Scientist: The target is a bacterial methylated-DNA--protein-cysteine methyltransferase, a DNA repair protein, and the binder is an 88-residue minibinder.

Target sequence: MENIGAIFETQFGWMGFVGGLEGIQRICLPLPEKEQASELIRCHCQTLQDSRVLFKNEIAQIEEYFAGERKEFRVRLDFSSATPFQRRVYETLMTIPFGEVRSYGWMARKIGNEKALRAVGHANGKNKWPLIVPCHRIVGSNGSLTGFSAAGGIDLKARLLRHEGVSIIDGRVQGLKGSRGQGKA

Starting binder: SEKEIQRVLVEYLKKIEERAPNEEKAAMQARMAVIMARMAERLGLGAEFVKKLFEKVPPEEMEKLADEYENLDPEEKEKVAVEIIKEV

What does the site look like?

Colleague: The binder's first two helices cover a hydrophobic patch formed by the target's Ile4, Leu21, Val53 and Leu54, with charged Glu22, Lys56 and Arg76 around it. All structures and outcomes here are computed, not measured. Each step is compared with the template, meaning the best design so far.

Scientist: What would you expect from Val10Asn with Ala27Val?

Colleague: Expect much weaker binding. In the template, Val10 in helix 1 rests against the target's Ile4 and Gln49, and Ala27 in helix 2 meets its Lys56. The variant cannot be placed reliably on the target. A polar amide may suit Ile4 poorly, or valine may crowd Lys56.

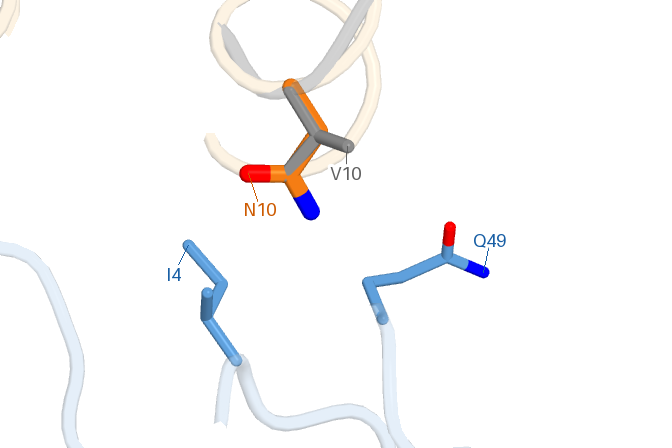
Val10Asn overlaid on the template's pose near target Ile4 and Gln49, with the old side chain gray, the new one orange and target residues blue. Dashes in these pictures mark polar contacts in a single prediction; the discussion ignores those that don't recur across predictions.

Scientist: How do Lys3His and Ala37Arg alter the interaction?

Colleague: It is predicted to be greatly diminished, with no dependable binding arrangement. The binder's Lys3 has no steady partner, while its Ala37 just grazes target Leu21. A long, charged arginine may fit badly beside that leucine, though the two changes aren't separated.

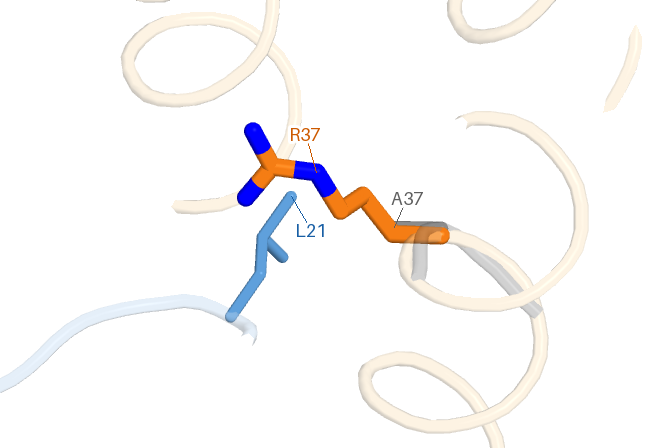
Ala37Arg beside target Leu21, overlaid on the template's pose.

Scientist: How do Glu17Val and Arg31Thr change affinity?

Colleague: They probably lower it sharply. The binder's Glu17 and Arg31 lie against target Val53 and Asn57, respectively. Short, branched replacements may not reach as far and are less favorable in helices, but the variant's placement is too uncertain to confirm that.

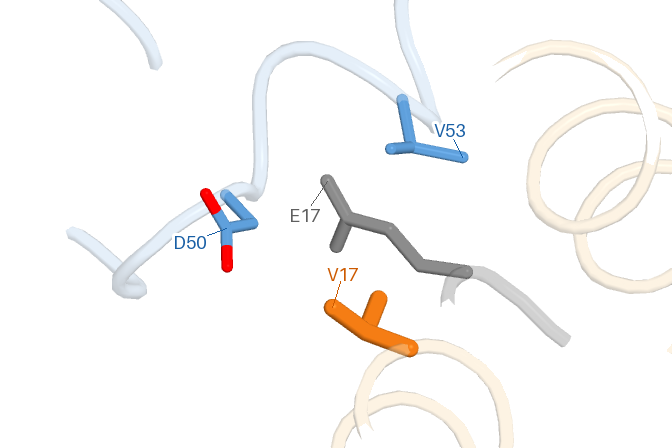
Glu17Val with target Asp50 and Val53.

Scientist: What should I expect from Lys3Leu with Glu17Arg?

Colleague: Expect far weaker binding, with no clear docking position. Binder position 3 has no regular contact to lose, whereas Glu17 touches target Val53. Reversing its charge near the target's Lys56 could be unfavorable, though that is an inference.

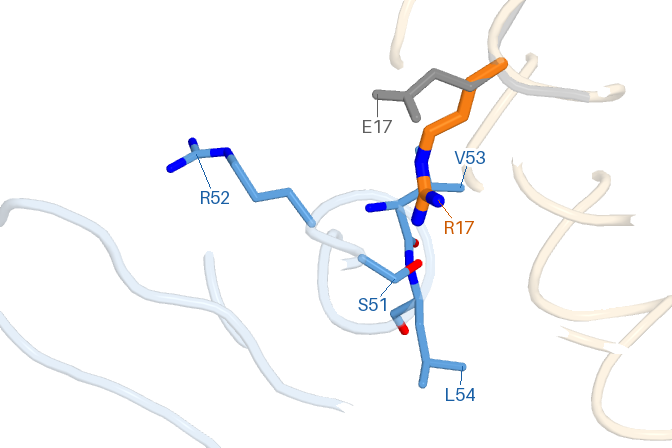
Glu17Arg overlaid on the template's pose, with target Ser51, Arg52, Val53 and Leu54.

Scientist: Tell me how Glu2Met and Glu78Tyr affect the interaction.

Colleague: The modelled interaction is much weaker, and the binder finds no convincing position. Its Glu2 only brushes target Leu21, and its Glu78, in helix 5, only brushes target Arg76. Both changes remove negative charge, but such faint contacts don't explain so large a loss.

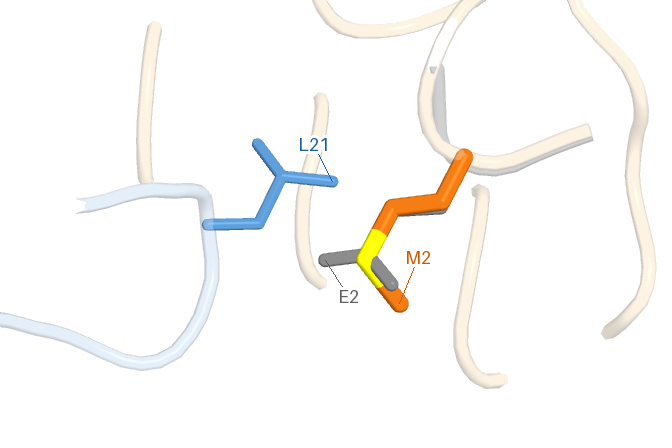
Glu2Met near target Leu21, superimposed on the template's pose.

Scientist: What do Ala27Trp and Arg38Ala do to affinity?

Colleague: They probably reduce it greatly. The binder's Arg38 hydrogen-bonds to the backbone of target Leu21 and lies against Leu21, Glu22 and Arg76. Alanine's side chain cannot do that, and tryptophan may be too bulky beside target Lys56. No reliable arrangement emerges to tell these explanations apart.

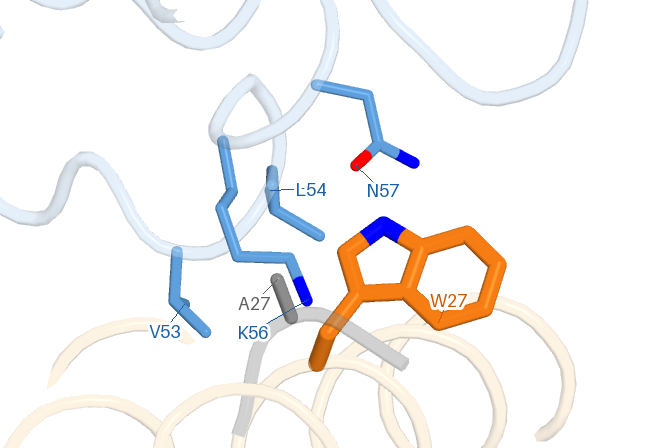
Ala27Trp with target Val53, Leu54, Lys56 and Asn57.

Scientist: What would you expect if the step were Leu13Lys with Lys14Gln?

Colleague: Much weaker binding, likely. In helix 1, Leu13 sits against target Leu54, and Lys14 skims target Gln49. The new contacts are uncertain, but putting a charge against a hydrophobic leucine is a plausible cost.

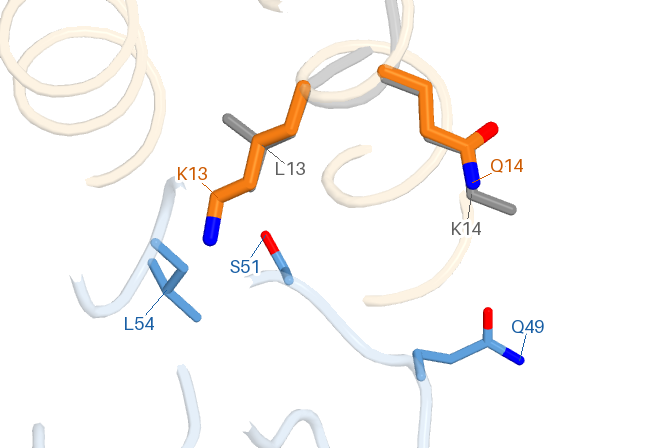
Leu13Lys and Lys14Gln overlaid on the template's pose, with target Gln49, Ser51 and Leu54.

Scientist: How is the interaction altered by Arg31Asn and Arg38Glu?

Colleague: It is greatly diminished in the prediction, leaving no trustworthy fit. Glutamate at binder position 38 might suit target Arg76, but it cannot donate arginine's hydrogen bond to the Leu21 backbone, and it could repel target Glu22. Shortening the binder's Arg31 may also cost its contact with target Asn57.

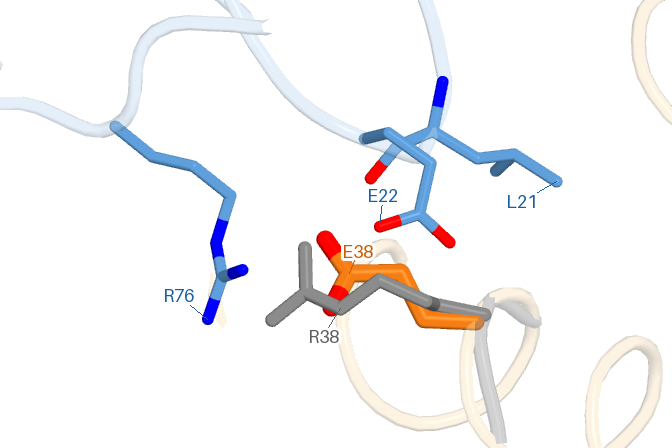
Arg38Glu superimposed on the template's pose, with target Leu21, Glu22 and Arg76.

Scientist: How does Val34Arg with Glu60Lys change affinity?

Colleague: It probably leaves it about the same, so the template stays. The binder's Val34 presses against target Leu54, while arginine instead hydrogen-bonds to that residue's backbone and forms a salt bridge with target Glu58. The binder shifts: its Glu17 gains a salt bridge to target Lys56 and its Leu13 meets Val53, but its Val10 and Ala27 lose their contacts. These gains and losses may cancel. Position 60, in helix 4, has no steady partner either way.

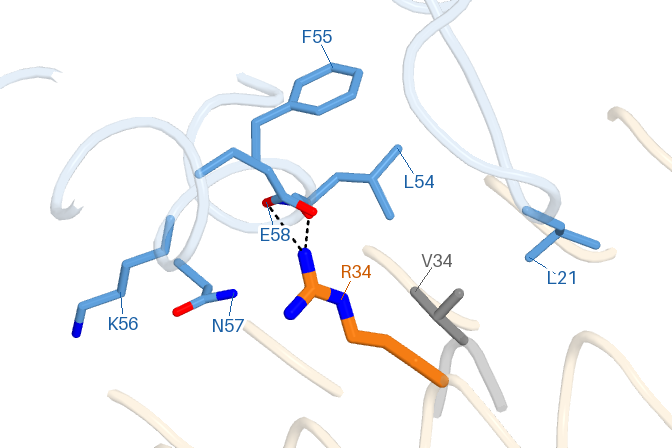
Val34Arg with target Leu21, Leu54, Phe55, Lys56, Asn57 and Glu58.

Scientist: What do you expect of Lys3Arg with Glu78Tyr?

Colleague: Expect far weaker binding, without a settled placement. Binder position 3 keeps its charge, while Glu78 loses its own near target Arg76. Both steps containing Glu78Tyr fare badly, which casts suspicion on it, but neither isolates it.

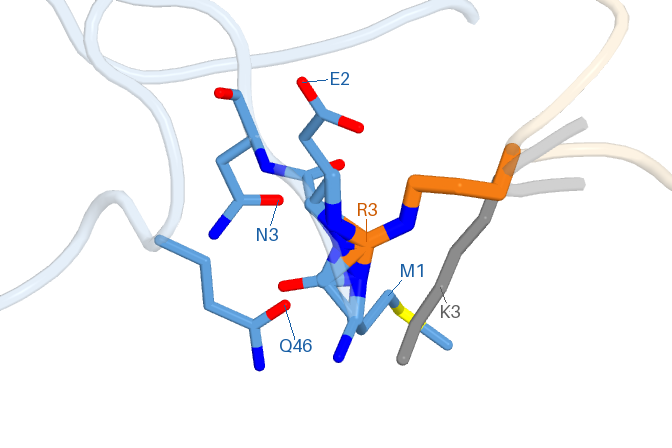
Lys3Arg with target Met1, Glu2, Asn3 and Gln46.

Scientist: Describe how Arg38Glu and Glu41His alter the interaction.

Colleague: It is predicted to be severely diminished, and the docking becomes uncertain. The binder's Glu41 touches target Leu21 but sits near the like-charged Glu22. Histidine removes that acid, yet Arg38Glu adds another nearby and gives up the backbone hydrogen bond, which may outweigh any relief.

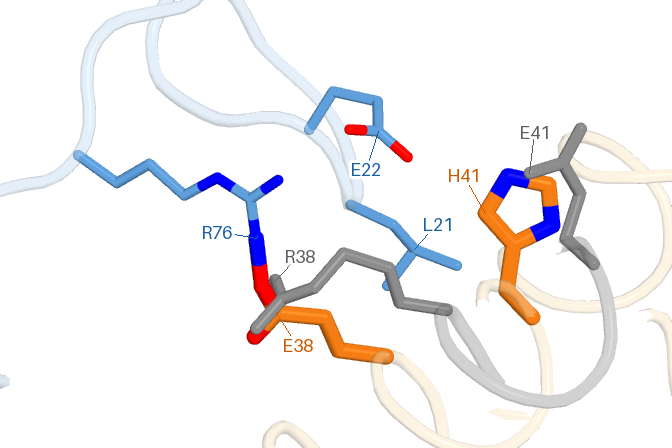
Arg38Glu and Glu41His with target Leu21, Glu22 and Arg76.

Scientist: How do Val10Ala and Leu13Ala affect affinity?

Colleague: They probably raise it, and this becomes the template. Ala10 keeps contact with target Gln49 but loosens from Ile4, and Ala13 still meets target Leu54. Elsewhere, the binder's Glu2 settles against Leu21, its Gln6 hydrogen-bonds to the Ile4 backbone, and its Leu9 reaches Leu54. Less bulk may let helix 1 sit closer.

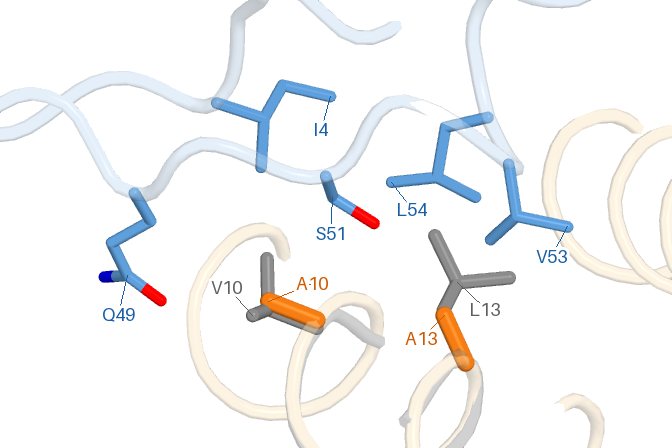
Val10Ala and Leu13Ala with target Ile4, Gln49, Ser51, Val53 and Leu54.

Scientist: What would you expect from adding Glu41Asn and Pro74Glu?

Colleague: Expect stronger binding, probably, and both changes are carried forward. Asn41 keeps the contact with target Leu21 without placing a negative charge beside Glu22. In helix 5, Pro74 has no steady partner, while glutamate lightly touches target Arg76. The binder's Arg31 also gains a salt bridge to target Glu58. Better charge matching is a reasonable explanation, but neither change can take sole credit.

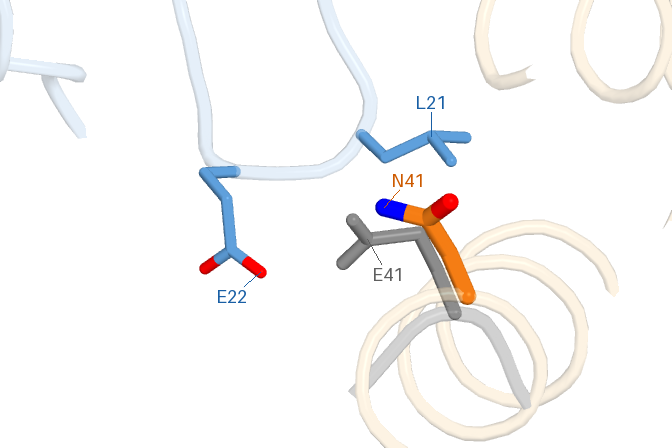
Glu41Asn with target Leu21 and Glu22.

Scientist: How do Ala27Gly and Asn41His alter the interaction?

Colleague: They leave the modelled interaction essentially unaltered, and neither is kept. Histidine lies against target Leu21 as asparagine does. Glycine trades alanine's contact with target Lys56 for glancing ones with Val53 and Lys56.

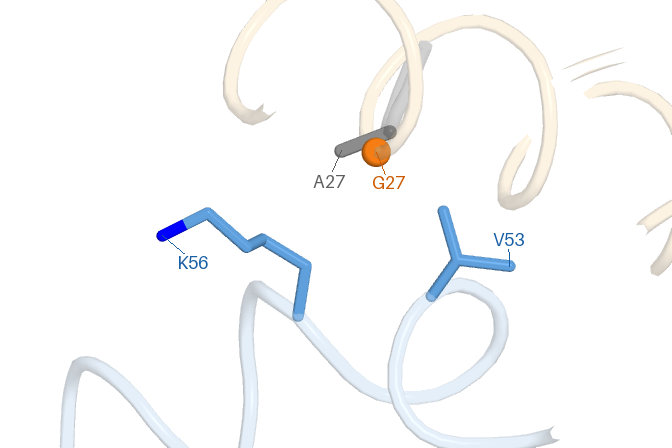
Ala27Gly with target Val53 and Lys56.

Scientist: How does Ala27Gly alone change affinity?

Colleague: It probably leaves it unchanged, so the template keeps alanine. The contact with target Lys56 fades again, suggesting that this methyl group contributes little. It also suggests that histidine and asparagine serve about equally at binder position 41.

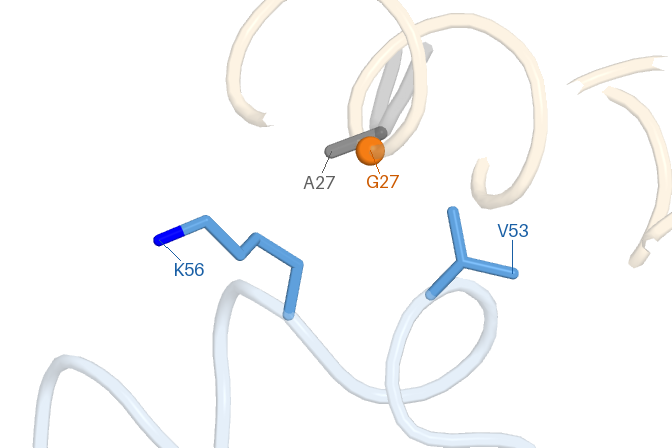
Ala27Gly as a single change, beside target Val53 and Lys56.

Scientist: What should I expect from Leu9Lys with Arg42Lys?

Colleague: Expect much weaker binding, with no well-defined complex. The binder's Leu9 lies against target Leu54, where a charge is likely unwelcome. Its Arg42 forms a salt bridge with target Glu22, and lysine keeps the charge but may lack the reach or geometry. Either change could be responsible.

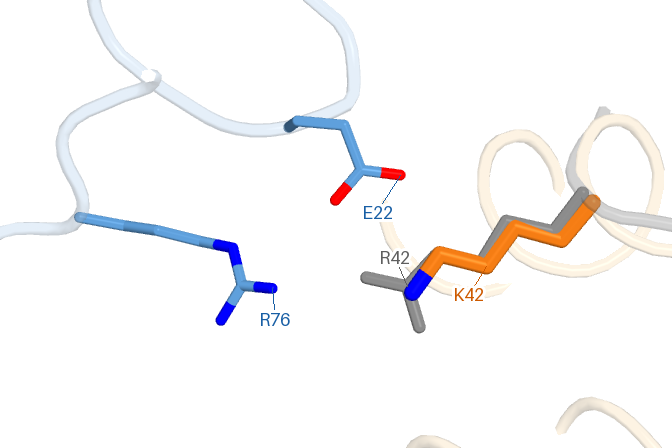
Arg42Lys overlaid on the template's pose, with target Glu22 and Arg76.

Scientist: Tell me how Ala10Val alters the interaction.

Colleague: The predicted interaction is enhanced, and the template takes back its starting valine. In the preceding template, Ala10 only grazes target Ile4, Gln49 and Ser51, whereas valine rests firmly against Gln49, presumably filling the space better. That hints that Leu13Ala drives the gain from the paired alanines, though it is never tried alone.

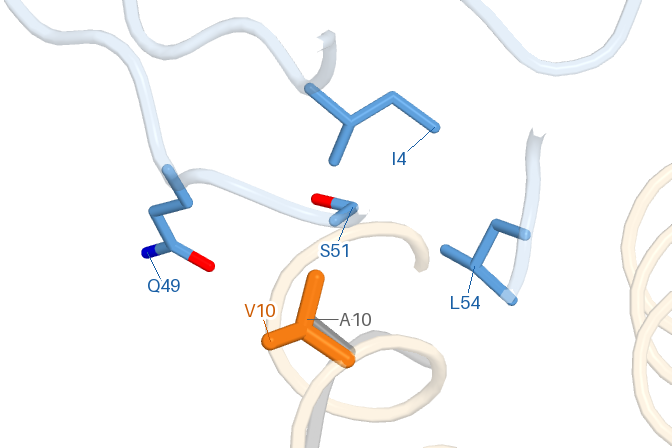
Ala10Val with target Ile4, Gln49, Ser51 and Leu54.

Scientist: What do Glu2Arg and Leu9Phe do to affinity?

Colleague: They probably lower it sharply, so neither is kept. The binder's Glu2 rests on target Leu21, while arginine merely skims Leu21, Glu22 and Asp78. Phe9 keeps leucine's contact with target Leu54 and adds Ile4. The binder's Val10 gains contact with Ile4, its Ala27 with Val53, and its Arg31 with the Leu54 backbone, but its Gln6 and Ala13 stop resting against Ile4 and Leu54. The ring may disturb how helix 1 sits, although the contacts don't fully explain the drop.

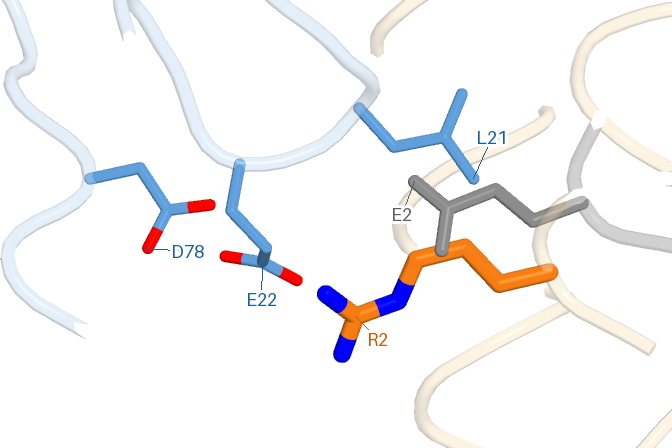
Glu2Arg with target Leu21, Glu22 and Asp78.

Scientist: Which design comes out best overall?

Colleague: The one carrying Leu13Ala, Glu41Asn and Pro74Glu. It is predicted to bind far better than the start, with a confidently modelled interface.

Final binder: SEKEIQRVLVEYAKKIEERAPNEEKAAMQARMAVIMARMANRLGLGAEFVKKLFEKVPPEEMEKLADEYENLDEEEKEKVAVEIIKEV

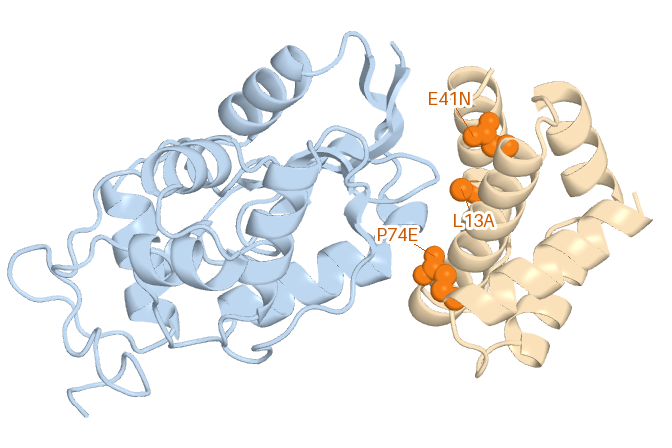
The whole final complex, with the target pale blue, the binder pale orange and the side chains that differ from the start as orange spheres.

Scientist: So what does this target want from a binder?

Colleague: The predictions favor a close fit of modest nonpolar side chains over its hydrophobic patch. The binder's Leu9, Ala13, Ala30 and Val34 cover target Leu54, and valine does better than alanine at position 10, against target Gln49. The binder's Glu2, Ile5, Gln6, Arg38 and Asn41 surround target Leu21, with Arg38 bonding to its backbone. Position 41 appears to suit a neutral polar residue, position 27 accepts alanine or glycine, and position 34 seems to tolerate arginine with a shifted fit.

Around that patch, they favor complementary charges: binder Arg7 with target Glu2, binder Glu23 with target Lys56, binder Arg42 with target Glu22, and binder Glu74 and Glu78 with target Arg76. On the binder, they argue against lysine at 9 or 13, added bulk at 9, 27 or 37, and replacing Glu2, Glu17, Arg31, Arg38 or Glu78. Those cautions all come from paired changes, so the blame at any one position remains an inference.